Target, a barstar (barnase inhibitor) domain-containing protein from Cytophagales: MAANFILSTSEAALADRFPDHFVAHIDGSKARTLKQFYAEIADVLEFPAFGNNLDALNDALNDLQWLEDEKIVLYFTNTDQLVSQERDPKKMASILAILEATVEDWKWMADDEEDLADHKEFSVVFEKSPRIESLLAEEGIAFELVG

Starting design, a 67-residue minibinder: NSRREGLTPEEDRQISIGNSVRLIQRILRKLRERGDTDLDLANDLLSGISDRDRAEVIRKLFEIAAQ

Folding the sequences together gives this model.
């Protein structure tokens, strides 16, 4: 079974994997705190109203109906810096848990015979870095390596 | 959020509660699979929910566990 996350070492390989997808790119150097992360993800995914908290994030990621695109990739770069200025490690763990659950929820909707008209294909890709590899290992989150 | 436009506030709230229940269920399932008793992550996520909605999330999690 495919892992829920992708780690990428090559933008070219990533482009080959996702040729027709809307790529929402978050530069981790601009998302070093939780507040910055909320601003960046709300901007790149065009959240219509956002309460800047984890509950609101989870709701927004399970909706996505304001986006015209069916196929969406959330792509993180400079992942050594991503949410690296938050001292509480549970904040990054919470973000990862929400993202993984989101990918899984959209997979289940695709496999279910209910309401395919609202379906999104939602993928999460991190540029490979020592930090993101360590965090995924600590949280027990599987990944596929691309590139 | 176009999917949720045209919904009453209560209908919109119930969708949000369902999203939270699924997230917490997944976290708890993962803890169980790993033999891990550290609930800090689940507690952190629950603390970010309003008091009213959190009580309902917990009640639904309890109802599911009682099945």
């Amino acid at each position: 079974m495919a892992a829920n996350f992708i780690l990428s070492t090559s933008e070219a390989a990533l482009a080959d994997r996702f040729p027709d997808h809307f790529v929402a790119h978050i530069d981790g150097s601009k998302a070093r705190t939780l507040k910055q992360f909320y601003a960046e993800i709300a901007d790149v995914l065009e959240f219509p109203a956002f309460g800047n908290n984890l509950d609101a994030l989870n709701d927004a990621l399970n909706d996505l109906q304001w986006l015209e695109d069916e196929k969406i990739v959330l792509y993180f770069t400079n992942t050594d810096q991503l949410v690296s200025q938050e001292r509480d490690p549970k904040k990054m763990a919470s973000i990862l848990a929400i993202l993984e659950a989101t990918v899984e929820d959209w997979k289940w909707m695709a496999d279910d015979e209910e309401d395919l008209a609202d379906h999104k294909e939602f993928s999460v890709v991190f540029e490979k870095s020592p930090r993101i590899e360590s965090l995924l290992a600590e949280e027990g989150i599987a990944f596929e390596l691309v590139g | 959020n176009s999917r949720r436009e045209g919904l009453t506030p209560e209908e919109d709230r119930q969708i949000s509660i369902g999203n939270s229940v699924r997230l917490i269920q997944r976290i708890l399932r993962k803890l169980r699979e790993r033999g891990d008793t550290d609930l800090d992550l689940a507690n952190d996520l629950l603390s970010g929910i309003s008091d009213r909605d959190r009580a309902e999330v917990i009640r639904k999690l309890f109802e599911i566990a009682a099945q």

The site was mostly helical. The binder's first helix ran from an acidic patch at target D55 and D59, across the nonpolar A97, I98 and A101, to more acidic surface around E100 and D105. Its second helix lay against target L54, A93 and S94, and its N-terminal loop reached toward target Q65. All structures and outcomes here came from a prediction model, so real binding may differ. Each design was made from the best one so far, which I call the template.

The first design carried G48A, in the binder's second helix, where the glycine had only grazed target D55. It ranked higher than the start and became the template. The new methyl group rested against target L54, and binder R26 gained a salt bridge to target E104. Meanwhile binder D44 lost its bonds to target K91 and S94, and binder I49 eased away from target D55. Alanine probably helped by adding nonpolar contact and by favoring a helix more than glycine does.

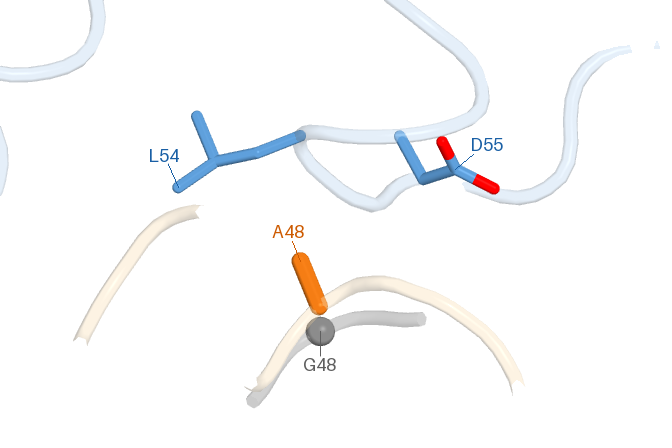
G48A beside target L54 and D55, with the old side chain in gray, the new one in orange and target residues in blue. The close-ups each come from a single predicted structure, whose polar contacts are dashed; the text follows the consensus of the predictions, so the two can differ.

K30L/R34I changed the far end of the first helix. Binder K30 had formed a salt bridge with target E100, and R34 a hydrogen bond to the backbone of target E139. This was a far poorer predicted binder, with no reliable placement on the target. Hydrocarbon side chains can make neither interaction, which likely mattered, though the two mutations could not be judged separately.

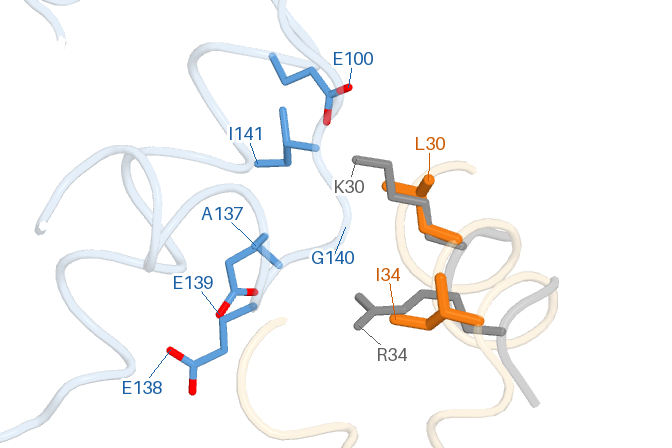
K30L/R34I overlaid on the template's pose, near target E100 and A137 through I141.

L41N replaced a second-helix leucine that had sat against target A93 and S94. The modelled interface deteriorated sharply, leaving the binder's position uncertain. Asparagine is shorter and polar, so it presumably covered this patch less well and was costlier to take out of water.

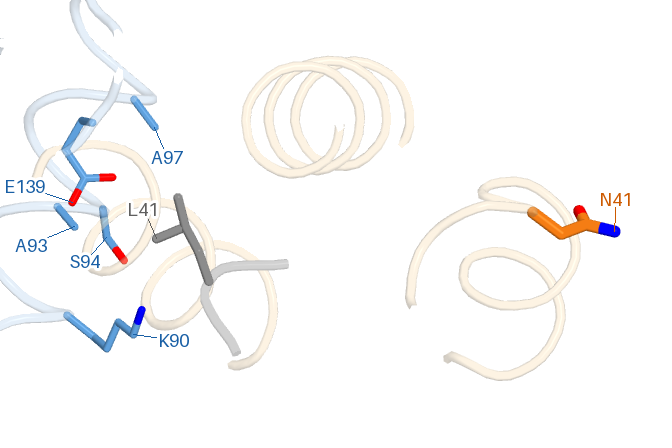
L41N on the template's pose, with target K90, A93, S94 and A97.

N19Y/L45T altered both contacting helices. Binder N19 had hydrogen bonded to target D59, made a backbone hydrogen bond with N58 and leaned on N62, while binder L45 had lain against target S94 and I98. The design underperformed badly in silico and gave no trustworthy complex. Tyrosine may have crowded a polar site, threonine may have left a nonpolar one underfilled, or both.

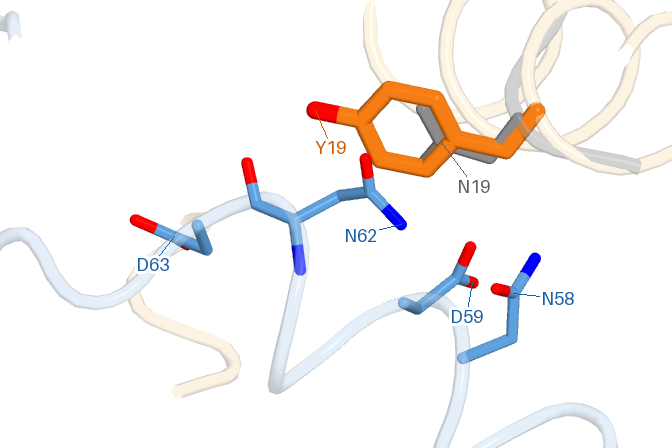
N19Y on the template's pose, among target N58, D59, N62 and D63.

D38E lengthened a binder loop residue that had no consistent contact with the target. It ranked far lower, and no clear binding arrangement emerged. The charge was unchanged, and the contacts did not explain the drop.

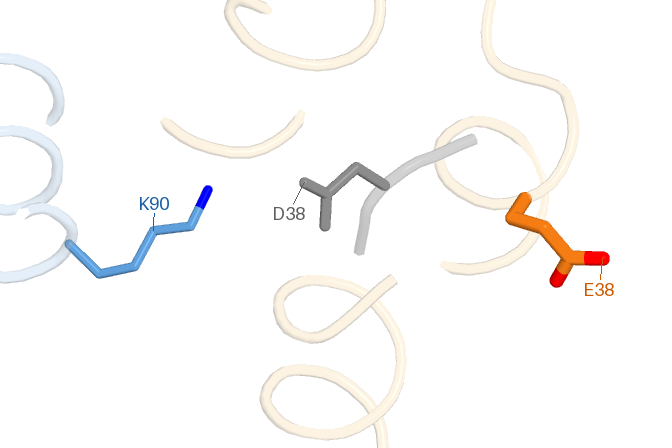
D38E superimposed on the template's pose, with target K90.

Next came S16D, at a first-helix serine that had hydrogen bonded to target D59. This design was expected to be a much weaker binder and could not be placed with confidence. Aspartate normally cannot donate a side-chain hydrogen bond as serine does, and its negative charge was probably repelled by target D59 and nearby D55.

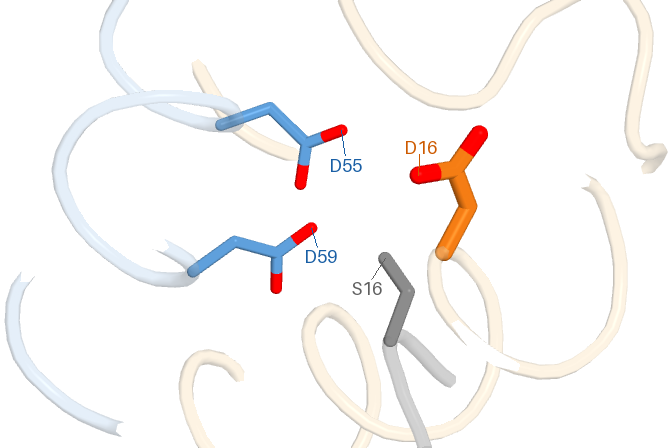
S16D on the template's pose, with target D55 and D59.

N1Q changed the binder's first residue, which had brushed target W66. The design ranked far below the template. Glutamine made only glancing contact with target Q65 and W66, a difference too small to account for the result.

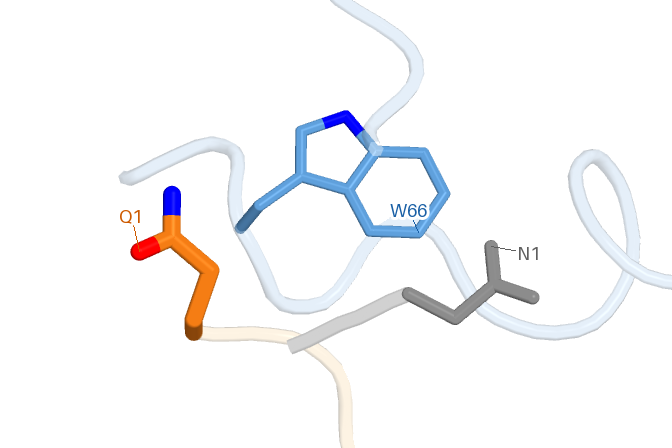
N1Q near target W66, with the old binder laid onto the new pose.

L45S changed only the second-helix leucine that had covered target S94 and I98. The result was a much poorer predicted binder without a settled position. As with the earlier threonine, a small hydroxyl side chain had replaced a large nonpolar one. Here it stood alone, suggesting that position 45 needed hydrophobic bulk.

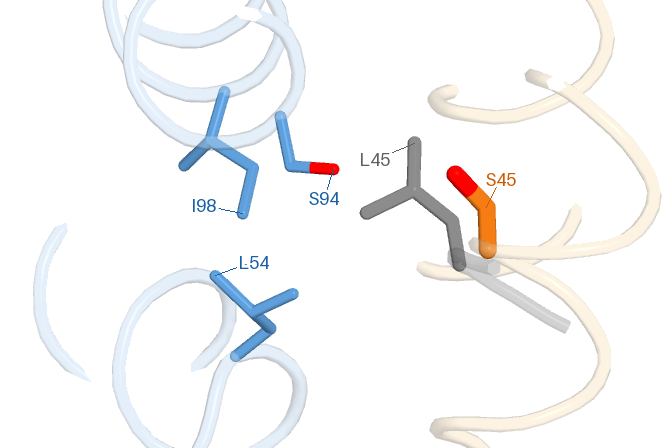
L45S on the template's pose, with target L54, S94 and I98.

R3K swapped one positive residue for another in the binder's N-terminal loop, where arginine had rested on target D63. It ranked about the same, so the template kept R3. Lysine lay against target D63 and Q65, with hydrogen bonds involving backbone at N62 and D63. Binder N1 gained a backbone hydrogen bond with target W66, while binder R26 lost its salt bridge to target E104. Either long cation apparently served at position 3.

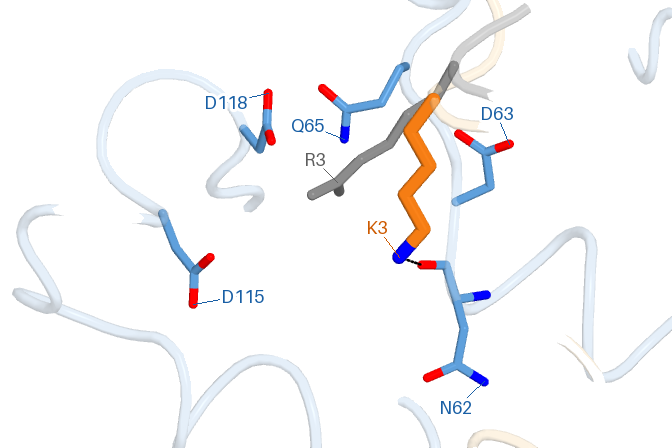
R3K with target N62, D63, Q65, D115 and D118.

In L23N/I49N, the first-helix leucine had been in contact with target I98, and the loop isoleucine had just reached target D55. The modelled interface deteriorated severely, and no dependable pose remained. Putting a polar amide against I98 seemed the likelier cause, but neither mutation was tried alone.

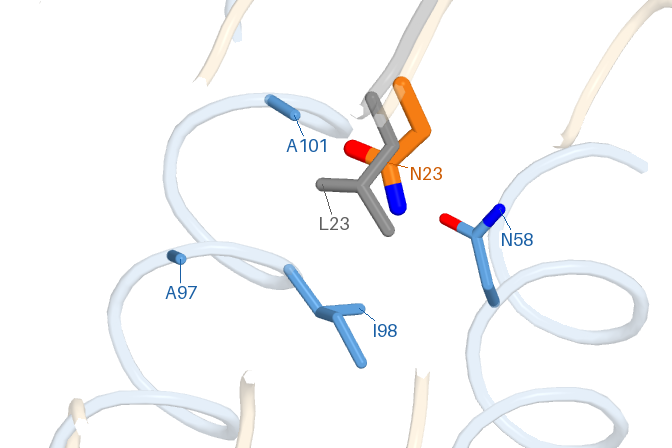
L23N on the template's pose, with target N58, A97, I98 and A101.

N19R/R22K changed two first-helix residues. Binder N19 had engaged target N58, D59 and N62, and binder R22 had paired with target D105. The design underperformed by a wide margin in silico, although its contacts looked good. R19 kept the backbone bond with target N58, formed a salt bridge with D59, hydrogen bonded to the backbones of D59 and N62, and reached D63. K22 retained the D105 salt bridge, and binder L23 and I49 gained packing with target N58 and D55, respectively. None of this explained the loss, a reminder that extra contacts need not make a better design.

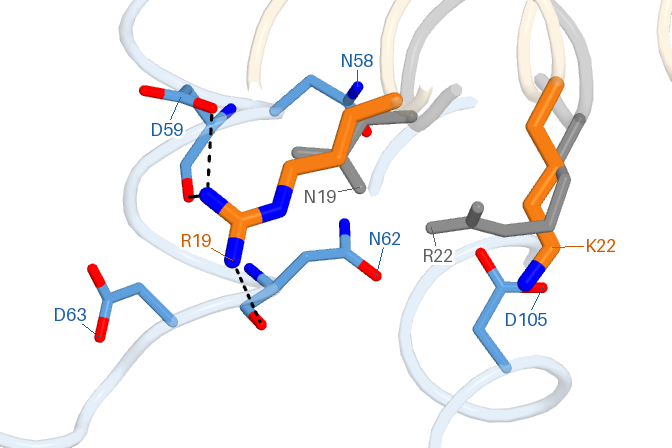
N19R/R22K with target N58, D59, N62, D63 and D105.

S20E replaced the first-helix serine that had hydrogen bonded to target D55. A far weaker binder was expected, and its placement was unresolved. As with S16D, the likely trouble was a carboxylate facing another carboxylate where a small hydrogen bond donor had been.

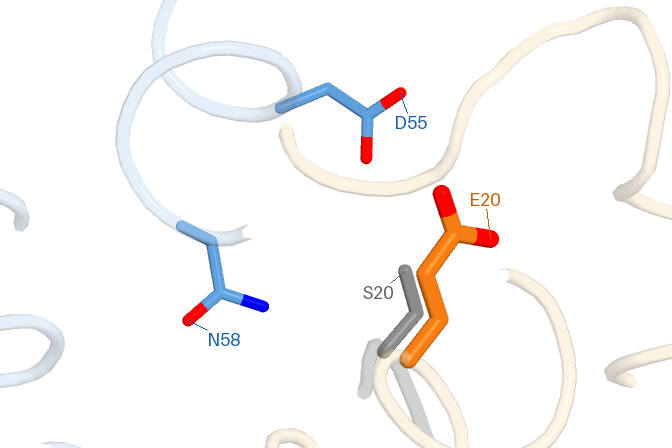
S20E overlaid on the template's pose, with target D55 and N58.

N1V put valine at the binder's N terminus, in place of the asparagine that had skimmed target W66. It ranked much lower and yielded no convincing pose. Both replacements at this position had now fared poorly, with no evident reason in so faint a contact.

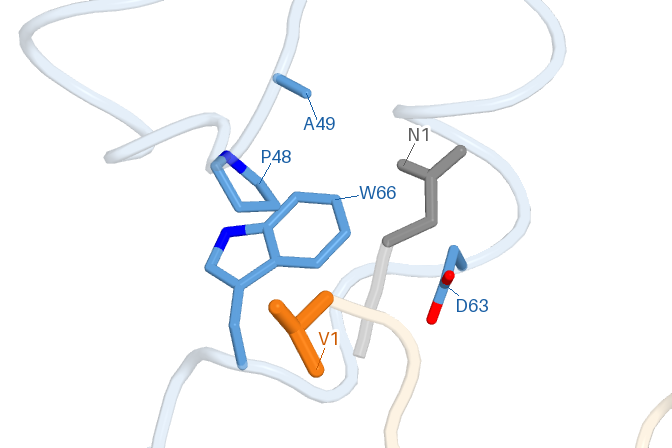
N1V on the template's pose, with target P48, A49, D63 and W66.

R26H replaced a first-helix arginine that had lain across target A101 and E104 and formed salt bridges with E104 and D105. This design outperformed the template in silico and took its place. Histidine hydrogen bonded to target E100 and nestled against E100 and A101. Binder R22 also gained packing with target D105, and binder L23 with target N58. The compact ring may have let the helix seat more closely, outweighing the lost salt bridges.

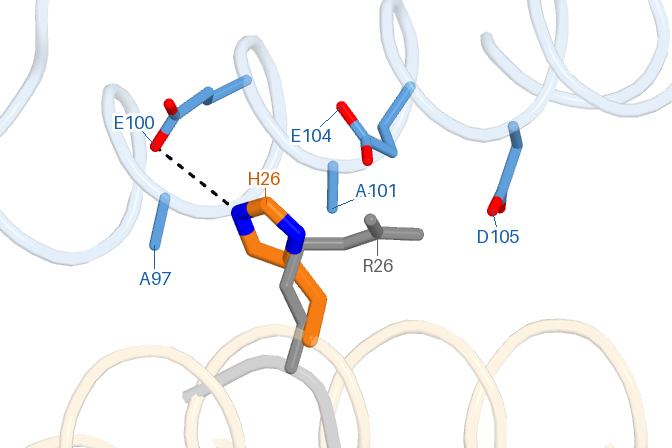
R26H with target A97, E100, A101, E104 and D105.

D40S/D44L, made on the R26H/G48A template, replaced two second-helix aspartates that had each only grazed target K90. The modelled interface improved, and both mutations were carried forward. S40 hydrogen bonded to K90 and L44 packed against it, although binder D53 now sat near the like-charged target D55. Lysine offers a hydrocarbon stem as well as a polar tip, and the new pair plausibly used both. Neither mutation could be credited alone.

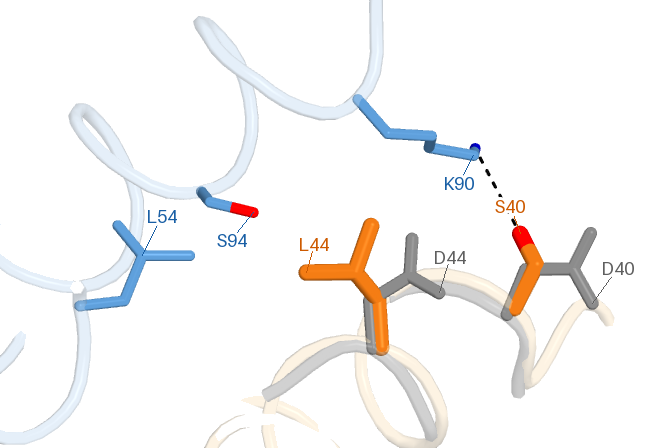
D40S/D44L with target L54, K90 and S94.

R4P/L41V changed the binder's loop arginine, which had formed a salt bridge with target D59, and the leucine lying on target A93 and S94. The design was a far poorer predicted binder, lacked a well-defined pose and was not kept. Proline removed the charge and restricted the backbone, while valine, like asparagine before it, shortened the reach of position 41. Either could have been responsible.

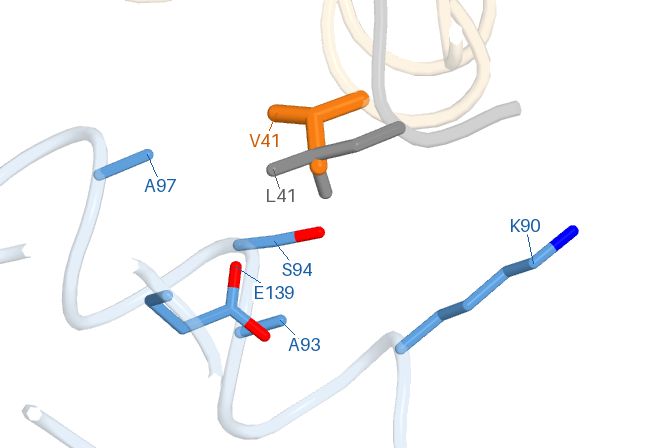
L41V on the template's pose, with target K90, A93, S94 and A97.

The best design overall was R26H/D40S/D44L/G48A, which ranked far higher than the start and had a confidently predicted interface: NSRREGLTPEEDRQISIGNSVRLIQHILRKLRERGDTDLSLANLLLSAISDRDRAEVIRKLFEIAAQ

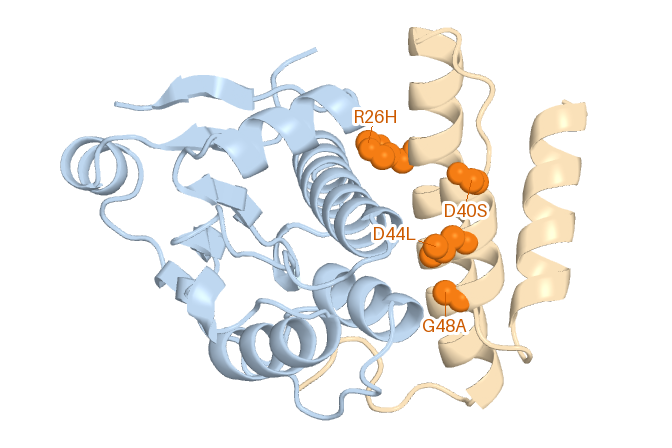
The final complex, with the target in pale blue, the binder in pale orange and side chains that differ from the start as orange spheres.

Against the target's D55/D59 patch, the predictions favored small, neutral hydrogen bonders at binder S16, N19 and S20, with R4 supplying a salt bridge. Farther along, the best design held target D105 with R22, E100 with K30, and the backbone of E138 and E139 with R34. Positive charge was not always preferred on this acidic surface, since histidine outranked arginine at binder position 26.

Between the acidic patches, the predictions favored nonpolar side chains: binder L23 on target I98, I27 on A97, L41 on A93 and S94, and L45 and A48 on L54. Beside target K90, serine and leucine together at binder positions 40 and 44 did better than two loosely engaged aspartates.

The clearest things to avoid, as modelled, were acids at binder positions 16 and 20 and smaller polar residues at 41 and 45. The case for keeping binder R4, N19, R22, L23, K30 and R34 was less direct, resting on their contacts and on paired mutations. The predictions also favored leaving binder N1 and D38 alone, even though neither made much contact with the target.